# Editing a minibinder against an HNH endonuclease motif protein

The starting design was a 69-residue minibinder with three helices and an acidic tail. Its target was an HNH endonuclease signature motif containing protein from Actinomycetes.

Target sequence: SVPLDLGRKHRLVKPHQRRALIARDRGCAFPSCHLPPRWTDAHHVIHWKDGGPTDLHNLVLLCRRHHRVIHHSHWDIRMINGLPHFLPPSWLDHTRTPRRNTLHTQHL

Starting binder: NYREELDEMYNMIMEMARKNGVDSEMLEKFRKAYREVREKGTEEAKMALNEVYMAIIDAIDDDEGDDDY

Modelled complex:
Amino acid sequence: SVPLDLGRKHRLVKPHQRRALIARDRGCAFPSCHLPPRWTDAHHVIHWKDGGPTDLHNLVLLCRRHHRVIHHSHWDIRMINGLPHFLPPSWLDHTRTPRRNTLHTQHL
Amino acid sequence: NYREELDEMYNMIMEMARKNGVDSEMLEKFRKAYREVREKGTEEAKMALNEVYMAIIDAIDDDEGDDDY
Repeated sequence: SVPLDLGRKHRLVKPHQRRALIARDRGCAFPSCHLPPRWTDAHHVIHWKDGGPTDLHNLVLLCRRHHRVIHHSHWDIRMINGLPHFLPPSWLDHTRTPRRNTLHTQHL
Repeated sequence: NYREELDEMYNMIMEMARKNGVDSEMLEKFRKAYREVREKGTEEAKMALNEVYMAIIDAIDDDEGDDDY
């Protein structure tokens, strides 16, 4: 079998990694987003060009809208206990309390 | 400090929005919402600014992505 974490050897997310990400994130991970996995791509938390590995702990599913929000904004992503959390910009919440998307797991 | 982050966000988003041709009515809504936060700082004003900010981000047609497969 292929290891789940690919490190710095492969930039592109492999199908088995995507399946694991879907099991974890169940859709777009950004808080309050309801979009299902088919509308998402995997995003490197630490960007590939900055040395970020292609590992599950450095990957999060985001829809196109929220991928652009992360790319163009002061929202930060932090993996806490293996789960993606989003820190709002300080102008929105000066405490920068981590937020998590709970919409995909409310019925489970 | 939070004012500096707010002003930096505002200037960056306005620059990107103008560069990408976002319509002037939306830019004016963003400017007004930014001013409300700067002047009043209420939770309601911050939520309104966040809504307009998200809408502008969504309106920018930007094909830059390097995390995909």

Binder helices 1 and 3 formed most of the interface. At one end, binder Y2, L6, M9, L49 and N50 gathered around W91 in a target loop. Farther along helix 3, binder Y53, M54, I57 and D58 lay against a surface that included the target helix bearing R65, R68, V69 and H72.

All structures and outcomes here came from prediction, and real binding may differ. Each mutant was built on, and compared with, the best design up to that point, called the baseline.

## L6Y

Binder L6, in helix 1, rested against target W91. With tyrosine there, predicted affinity decreased. The mutant could not be placed reliably on the target, perhaps because the larger, more polar ring fitted poorly in the leucine's space.

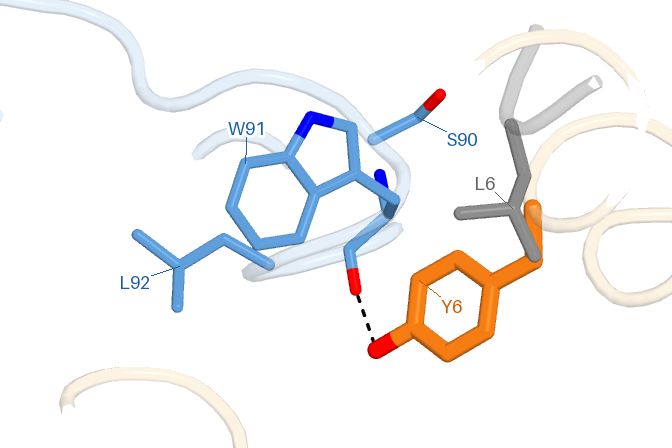
Binder edit L6Y near target S90, W91 and L92, with the old side chain gray, the new one orange and target residues blue. Throughout, dashed lines are the polar contacts of just the one model drawn; the text follows the consensus of the predictions, so the two can differ.

## M12T

Binder M12, also in helix 1, only grazed target H72. Changing it to threonine left the modelled interface about as good as before. T12 kept no consistent contact with the target, suggesting that the methionine had contributed little.

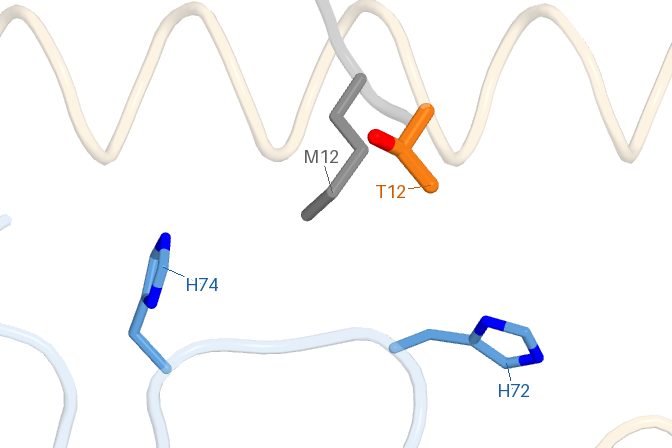
Binder edit M12T near target H72 and H74.

## M12R

The same methionine, with its marginal contact to target H72, became arginine. This mutant was predicted to bind more tightly and became the baseline.

R12 hydrogen-bonded to the backbone of target H72, probably helped by the length of its side chain and the donors at its tip. Binder Y53 exchanged its hydrogen bond to target S73 for one to the H74 backbone. Binder E5 lost its bond to the target S90 backbone, and binder M54 lost contact with target W75.

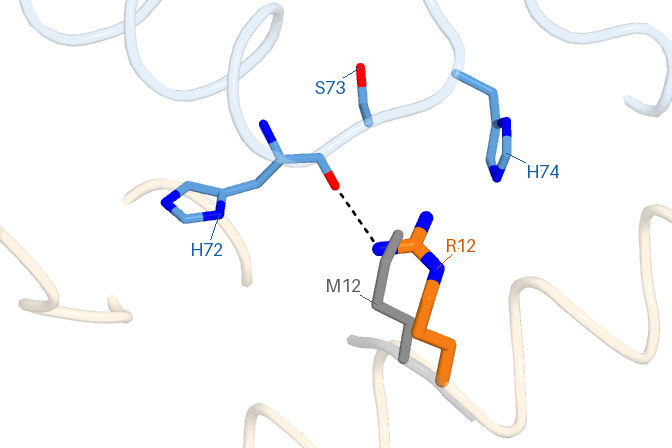
Binder edit M12R near target H72, S73 and H74.

## D58E

Binder D58, in helix 3, lay against target R65. Lengthening it to glutamate was computed to be unfavorable. E58 added a salt bridge to R65 and a backbone hydrogen bond with target R68, but binder R12 lost its bond to target H72. A local gain may therefore have been paid for elsewhere.

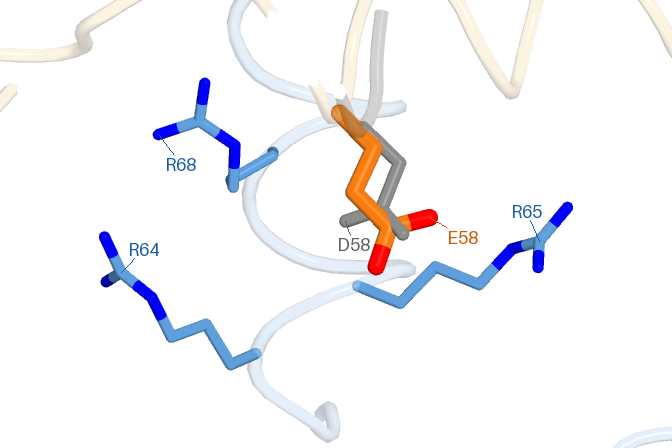
Binder edit D58E near target R64, R65 and R68.

## Y53R/A55M/I57L/D63E

In helix 3, binder Y53 touched target S73 and W91 and bonded to the H74 backbone. Binder I57 met target R68, H72 and S73, while binder A55 and the tail residue D63 brushed target R65 and R68, respectively.

The modelled interface deteriorated sharply, and no trustworthy binding arrangement emerged. Replacing the well-connected Y53 and I57 was a plausible cause, although the four edits could not be separated.

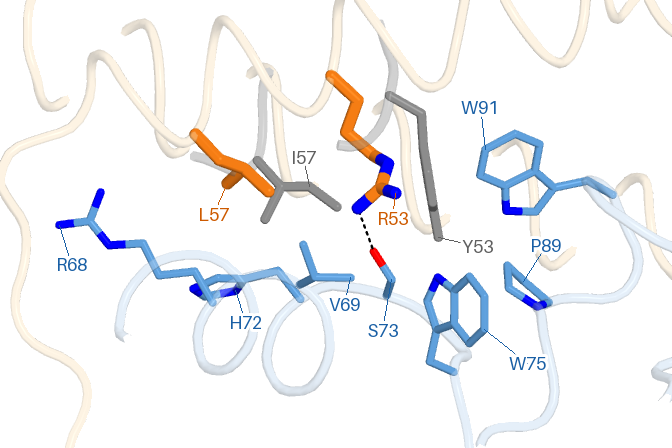
Binder edits I57L and Y53R near target R68, V69, H72, S73, W75, P89 and W91.

## R12I

Binder R12, which bonded to the target H72 backbone, was replaced by isoleucine. Predicted affinity fell. I12 made no lasting target contact, and binder Y53 lost its contacts with target H74 and W91, though binder E5 regained its bond to the target S90 backbone. Taken with methionine and threonine, this suggested that position 12 benefited from both reach and a hydrogen-bond donor.

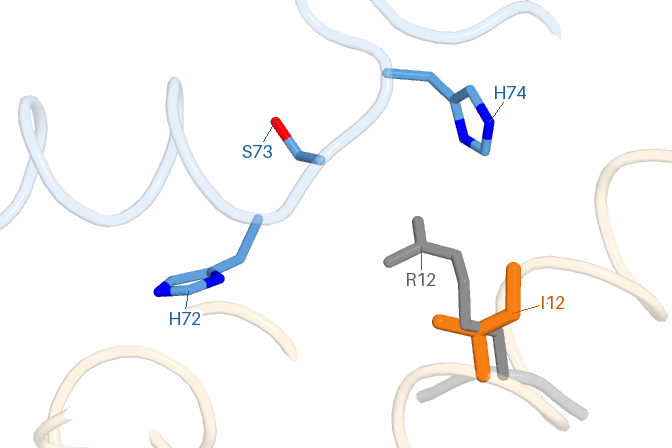
Binder edit R12I near target H72, S73 and H74.

## L6P/A55T/I60V/D63K

Binder L6 leaned on target W91, and binder I60 shared a backbone hydrogen bond with target R68. Binder A55 and D63 lightly touched target R65 and R68, respectively.

The combination was predicted to bind more weakly, and its position on the target was uncertain. Proline may have disturbed helix 1, and lysine may have been repelled by the target's arginines, but neither effect was isolated.

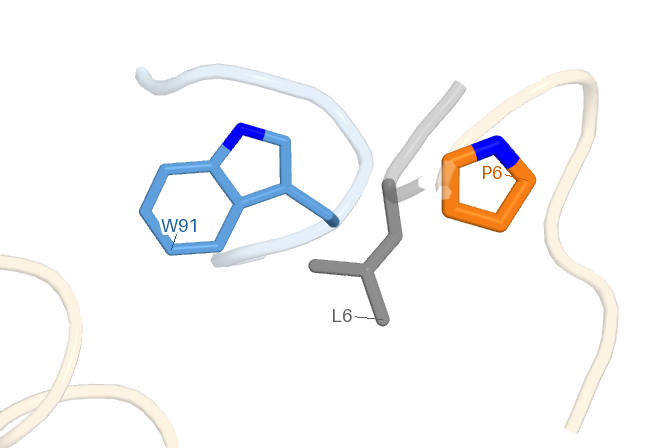
Binder edit L6P near target W91, with the mutant laid onto the earlier design's pose.

## L49Q

Binder L49, in helix 3, sat against target W91. Glutamine here was computed to be strongly unfavorable, leaving no dependable model of the complex. A polar amide was probably a poor substitute for leucine beside the tryptophan ring.

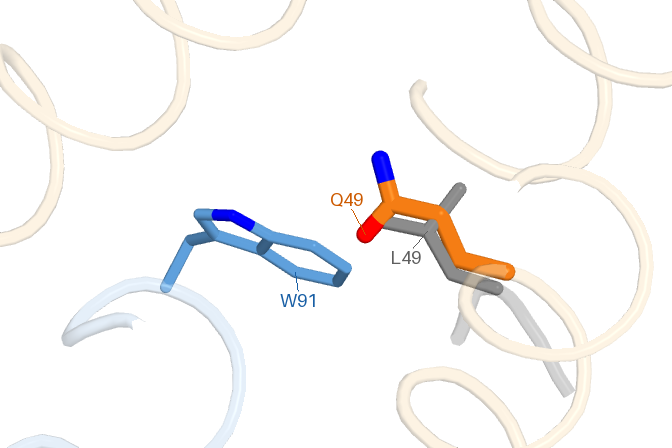
Binder edit L49Q near target W91.

## D61F

Binder D61, at the end of helix 3, formed a salt bridge with target R64. Phenylalanine brought a large increase in predicted affinity, and the edit joined M12R in the baseline.

F61 lay against target H72 and made a backbone hydrogen bond with target R68, while binder I57 and I60 lost theirs. Binder N50 also gained contact with target W75. Covering the histidine with an aromatic ring was apparently worth more than the salt bridge, which may have been exposed to competing water.

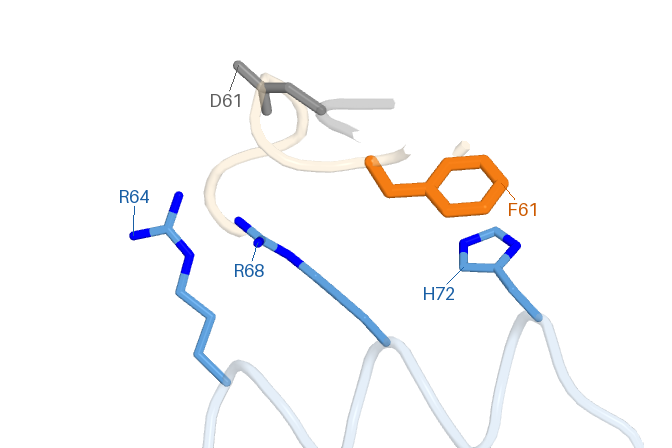
Binder edit D61F near target R64, R68 and H72.

## L49F

Binder L49, still against target W91, became phenylalanine. The mutant was predicted to bind much more weakly and could not be docked with any certainty. Since polar glutamine and nonpolar phenylalanine both fared badly, the site seemed to depend on leucine's shape as well as its hydrophobicity.

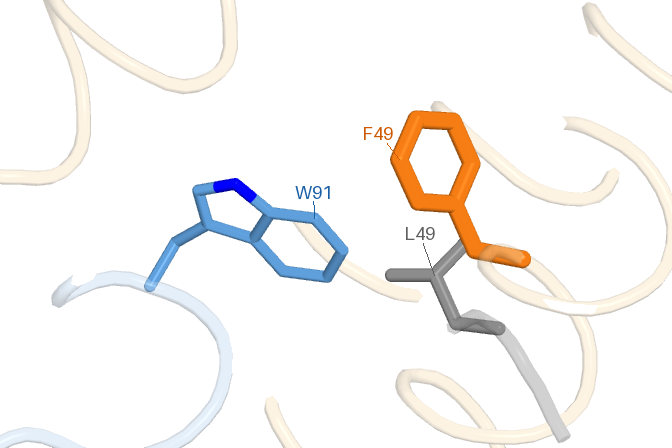
Binder edit L49F near target W91.

## Y2E/K46S/L49V/I57T

Binder Y2 now touched target H94. In helix 3, binder K46 met target L92, L49 met target W91, and I57 met target H72 and S73.

Predicted affinity dropped steeply, with no reliable placement of the binder. All four replacements were smaller, so lost contact surface was a likely explanation, but no single edit could be blamed.

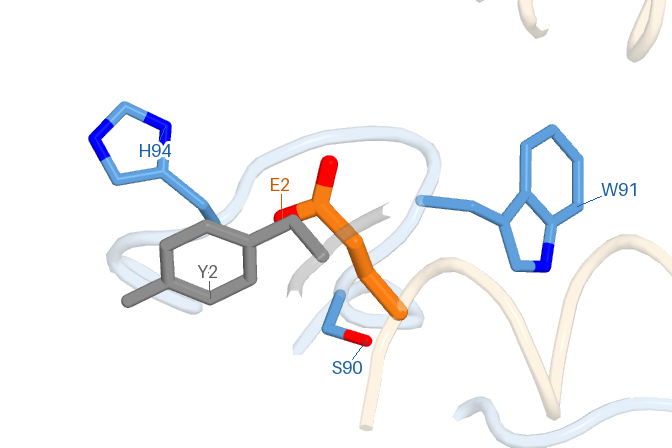
Binder edit Y2E near target S90, W91 and H94.

## Y2H

Binder Y2, at the start of helix 1 and against target H94, became histidine. The edit was computed to be roughly neutral and was not kept. H2 preserved the contact, suggesting that either ring could serve at this edge of the interface.

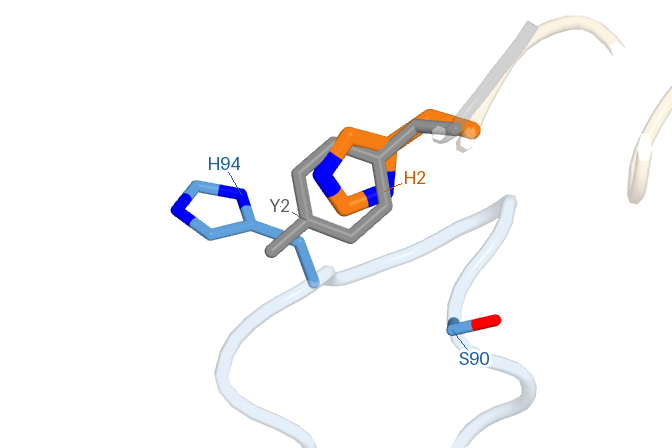
Binder edit Y2H near target S90 and H94.

## F61L

Binder F61 covered target H72 and shared a backbone hydrogen bond with target R68. With leucine in its place, the modelled interface deteriorated greatly. L61 retained both interactions, so the contacts alone did not explain the result. A flat aromatic face may have suited the histidine better than either a branched aliphatic group or the original aspartate.

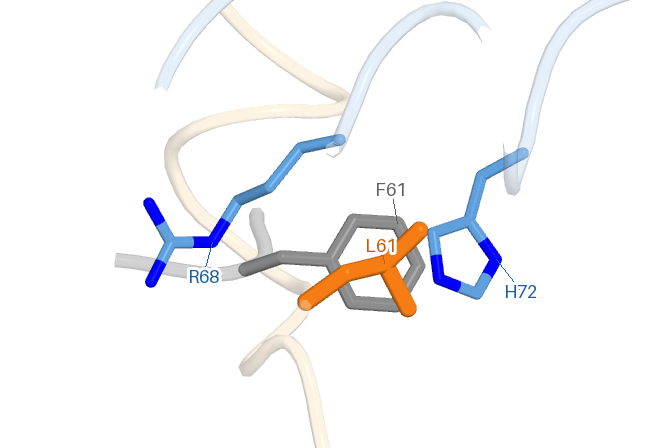
Binder edit F61L near target R68 and H72.

## L49W/N50L/M54L/D66Y

Binder L49 touched target W91, while binder N50 hydrogen-bonded to target W75 and nestled against W75, W91 and L92. Binder M54 met target F30 and V69. In the tail, binder D66 lay near the like-charged target D41.

Together the edits were computed to be highly unfavorable, and the binding arrangement became uncertain. Any relief of charge repulsion may have been outweighed by crowding at position 49 or the loss of N50's hydrogen-bonding amide.

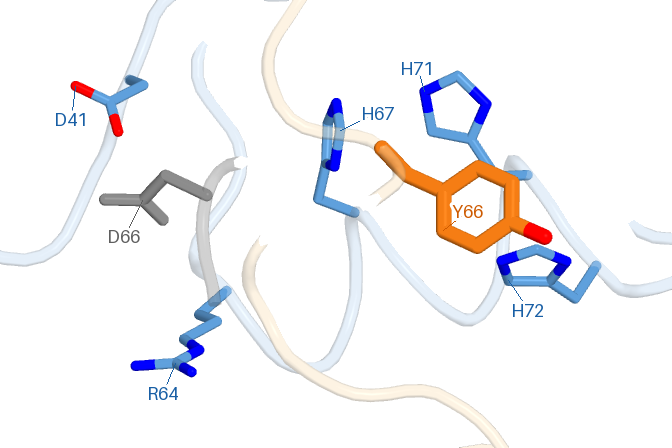
Binder edit D66Y near target D41, R64, H67, H71 and H72, with the mutant laid onto the earlier design's pose.

## N50D

Binder N50, bonded to target W75 and flanked by target W91 and L92, became aspartate. Predicted affinity decreased markedly. D50 kept the same contacts, so they offered no explanation. The two side chains are nearly alike in shape, which pointed to the cost of sheltering a charge from water among nonpolar neighbors.

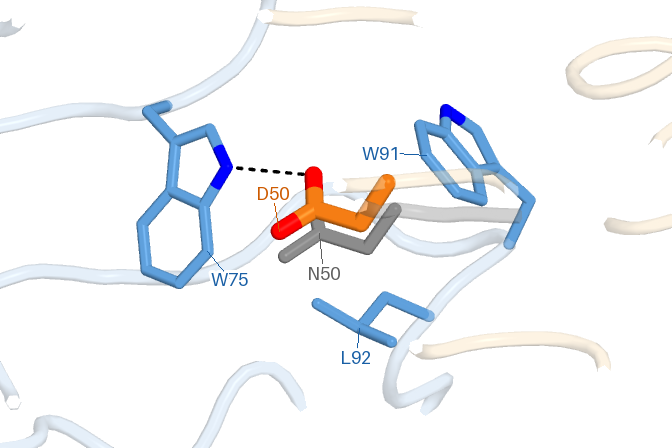
Binder edit N50D near target W75, W91 and L92.

## Y53A

Binder Y53 spanned target S73 and W91 and hydrogen-bonded to the H74 backbone. Trimming it to alanine gave a mutant predicted to bind far more weakly. A53 no longer engaged the target, binder N50 lost its close fit against target W75, and binder I57 parted from target S73. The tyrosine thus seemed to support its neighbors as well as making contacts of its own.

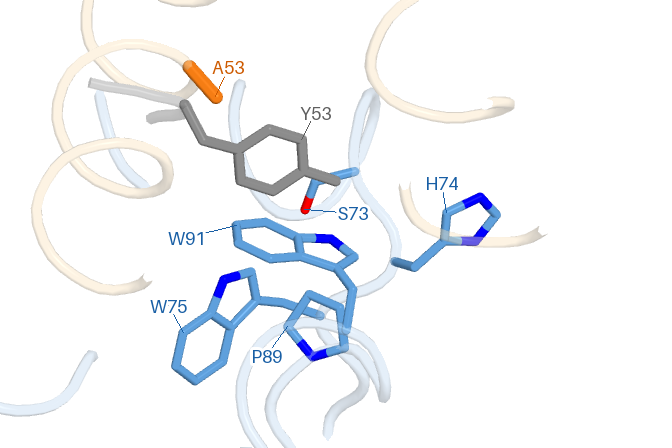
Binder edit Y53A near target S73, H74, W75, P89 and W91.

## E5L

Binder E5, in helix 1, hydrogen-bonded to target S90. Leucine left predicted affinity essentially unchanged and was not carried forward. L5 only skimmed target S90 and W91, so the hydrogen bond was either worth little or offset by that light nonpolar contact.

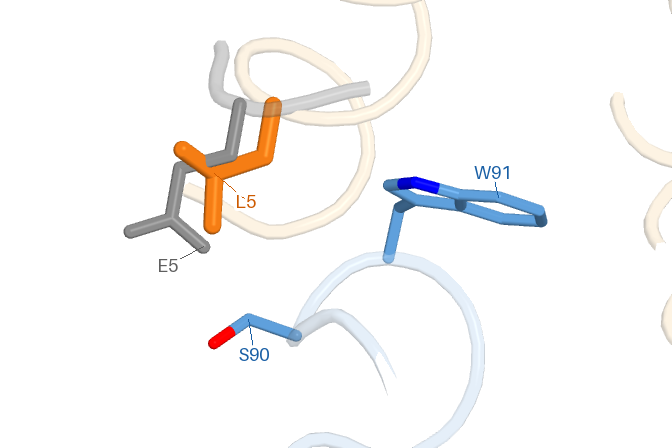
Binder edit E5L near target S90 and W91.

## K40R/M47A/A55D/G65D

Binder K40, in helix 2, and A55, in helix 3, had no regular target contacts in this baseline. Binder M47 brushed target L92, and G65 in the binder's tail brushed target R64 and R68.

The modelled interface improved, and all four edits entered the baseline. D55 formed a salt bridge with target R65, A47 still grazed target L92, and R40 and D65 made no persistent target contact. The added acid beside the arginine-rich target helix was a plausible contributor, but it was never tested alone.

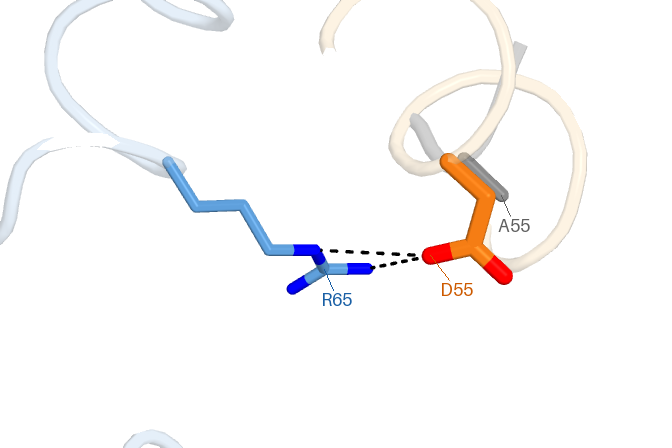
Binder edit A55D near target R65.

## D62A

Binder D62, in the tail, held target R68 through a salt bridge and a backbone hydrogen bond. Alanine made little difference to predicted affinity, and the baseline stood. A62 kept only the backbone bond. The salt bridge was apparently dispensable, perhaps because binder D58 also paired with R68 in the baseline.

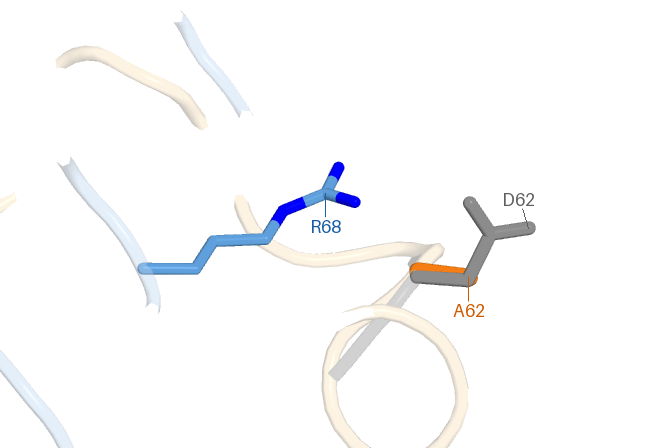
Binder edit D62A near target R68.

## The resulting design

The best design overall carried M12R/K40R/M47A/A55D/D61F/G65D. It was predicted to bind much more tightly than the starting design, and its interface was modelled with confidence.

Final binder: NYREELDEMYNRIMEMARKNGVDSEMLEKFRKAYREVRERGTEEAKAALNEVYMDIIDAIFDDEDDDDY

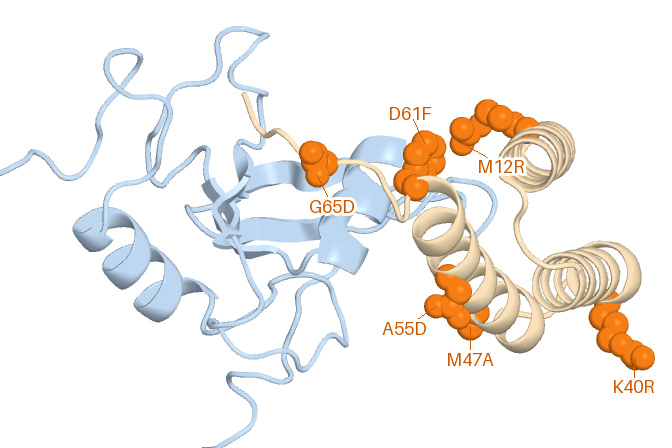
The whole final complex, with the target pale blue, the binder pale orange and side chains that differ from the start as orange spheres.

## What this target wants from a binder

Around target W91, the predictions favored a close fit from leucines at binder positions 6 and 49 and a neutral asparagine at 50, which also bonded to target W75. They disfavored tyrosine at 6, polar or bulkier replacements at 49, and a negative charge at 50.

Near target H72 to H74, they favored aromatic side chains, with tyrosine at binder position 53 and phenylalanine at 61. Shrinking either carried a large predicted cost. Arginine was preferred at binder position 12, although its bond to target H72 was not among the final design's main contacts. Binder M54 and I57 supplied nonpolar contacts but were never edited alone.

Facing target R65 and R68, the predictions favored aspartate over glutamate at binder position 58 and, more tentatively, an aspartate at 55. Binder positions 2, 5 and 62 tolerated their single edits. Overall, the predictions favored preserving the fit against the target's tryptophans and H72 over simply adding salt bridges.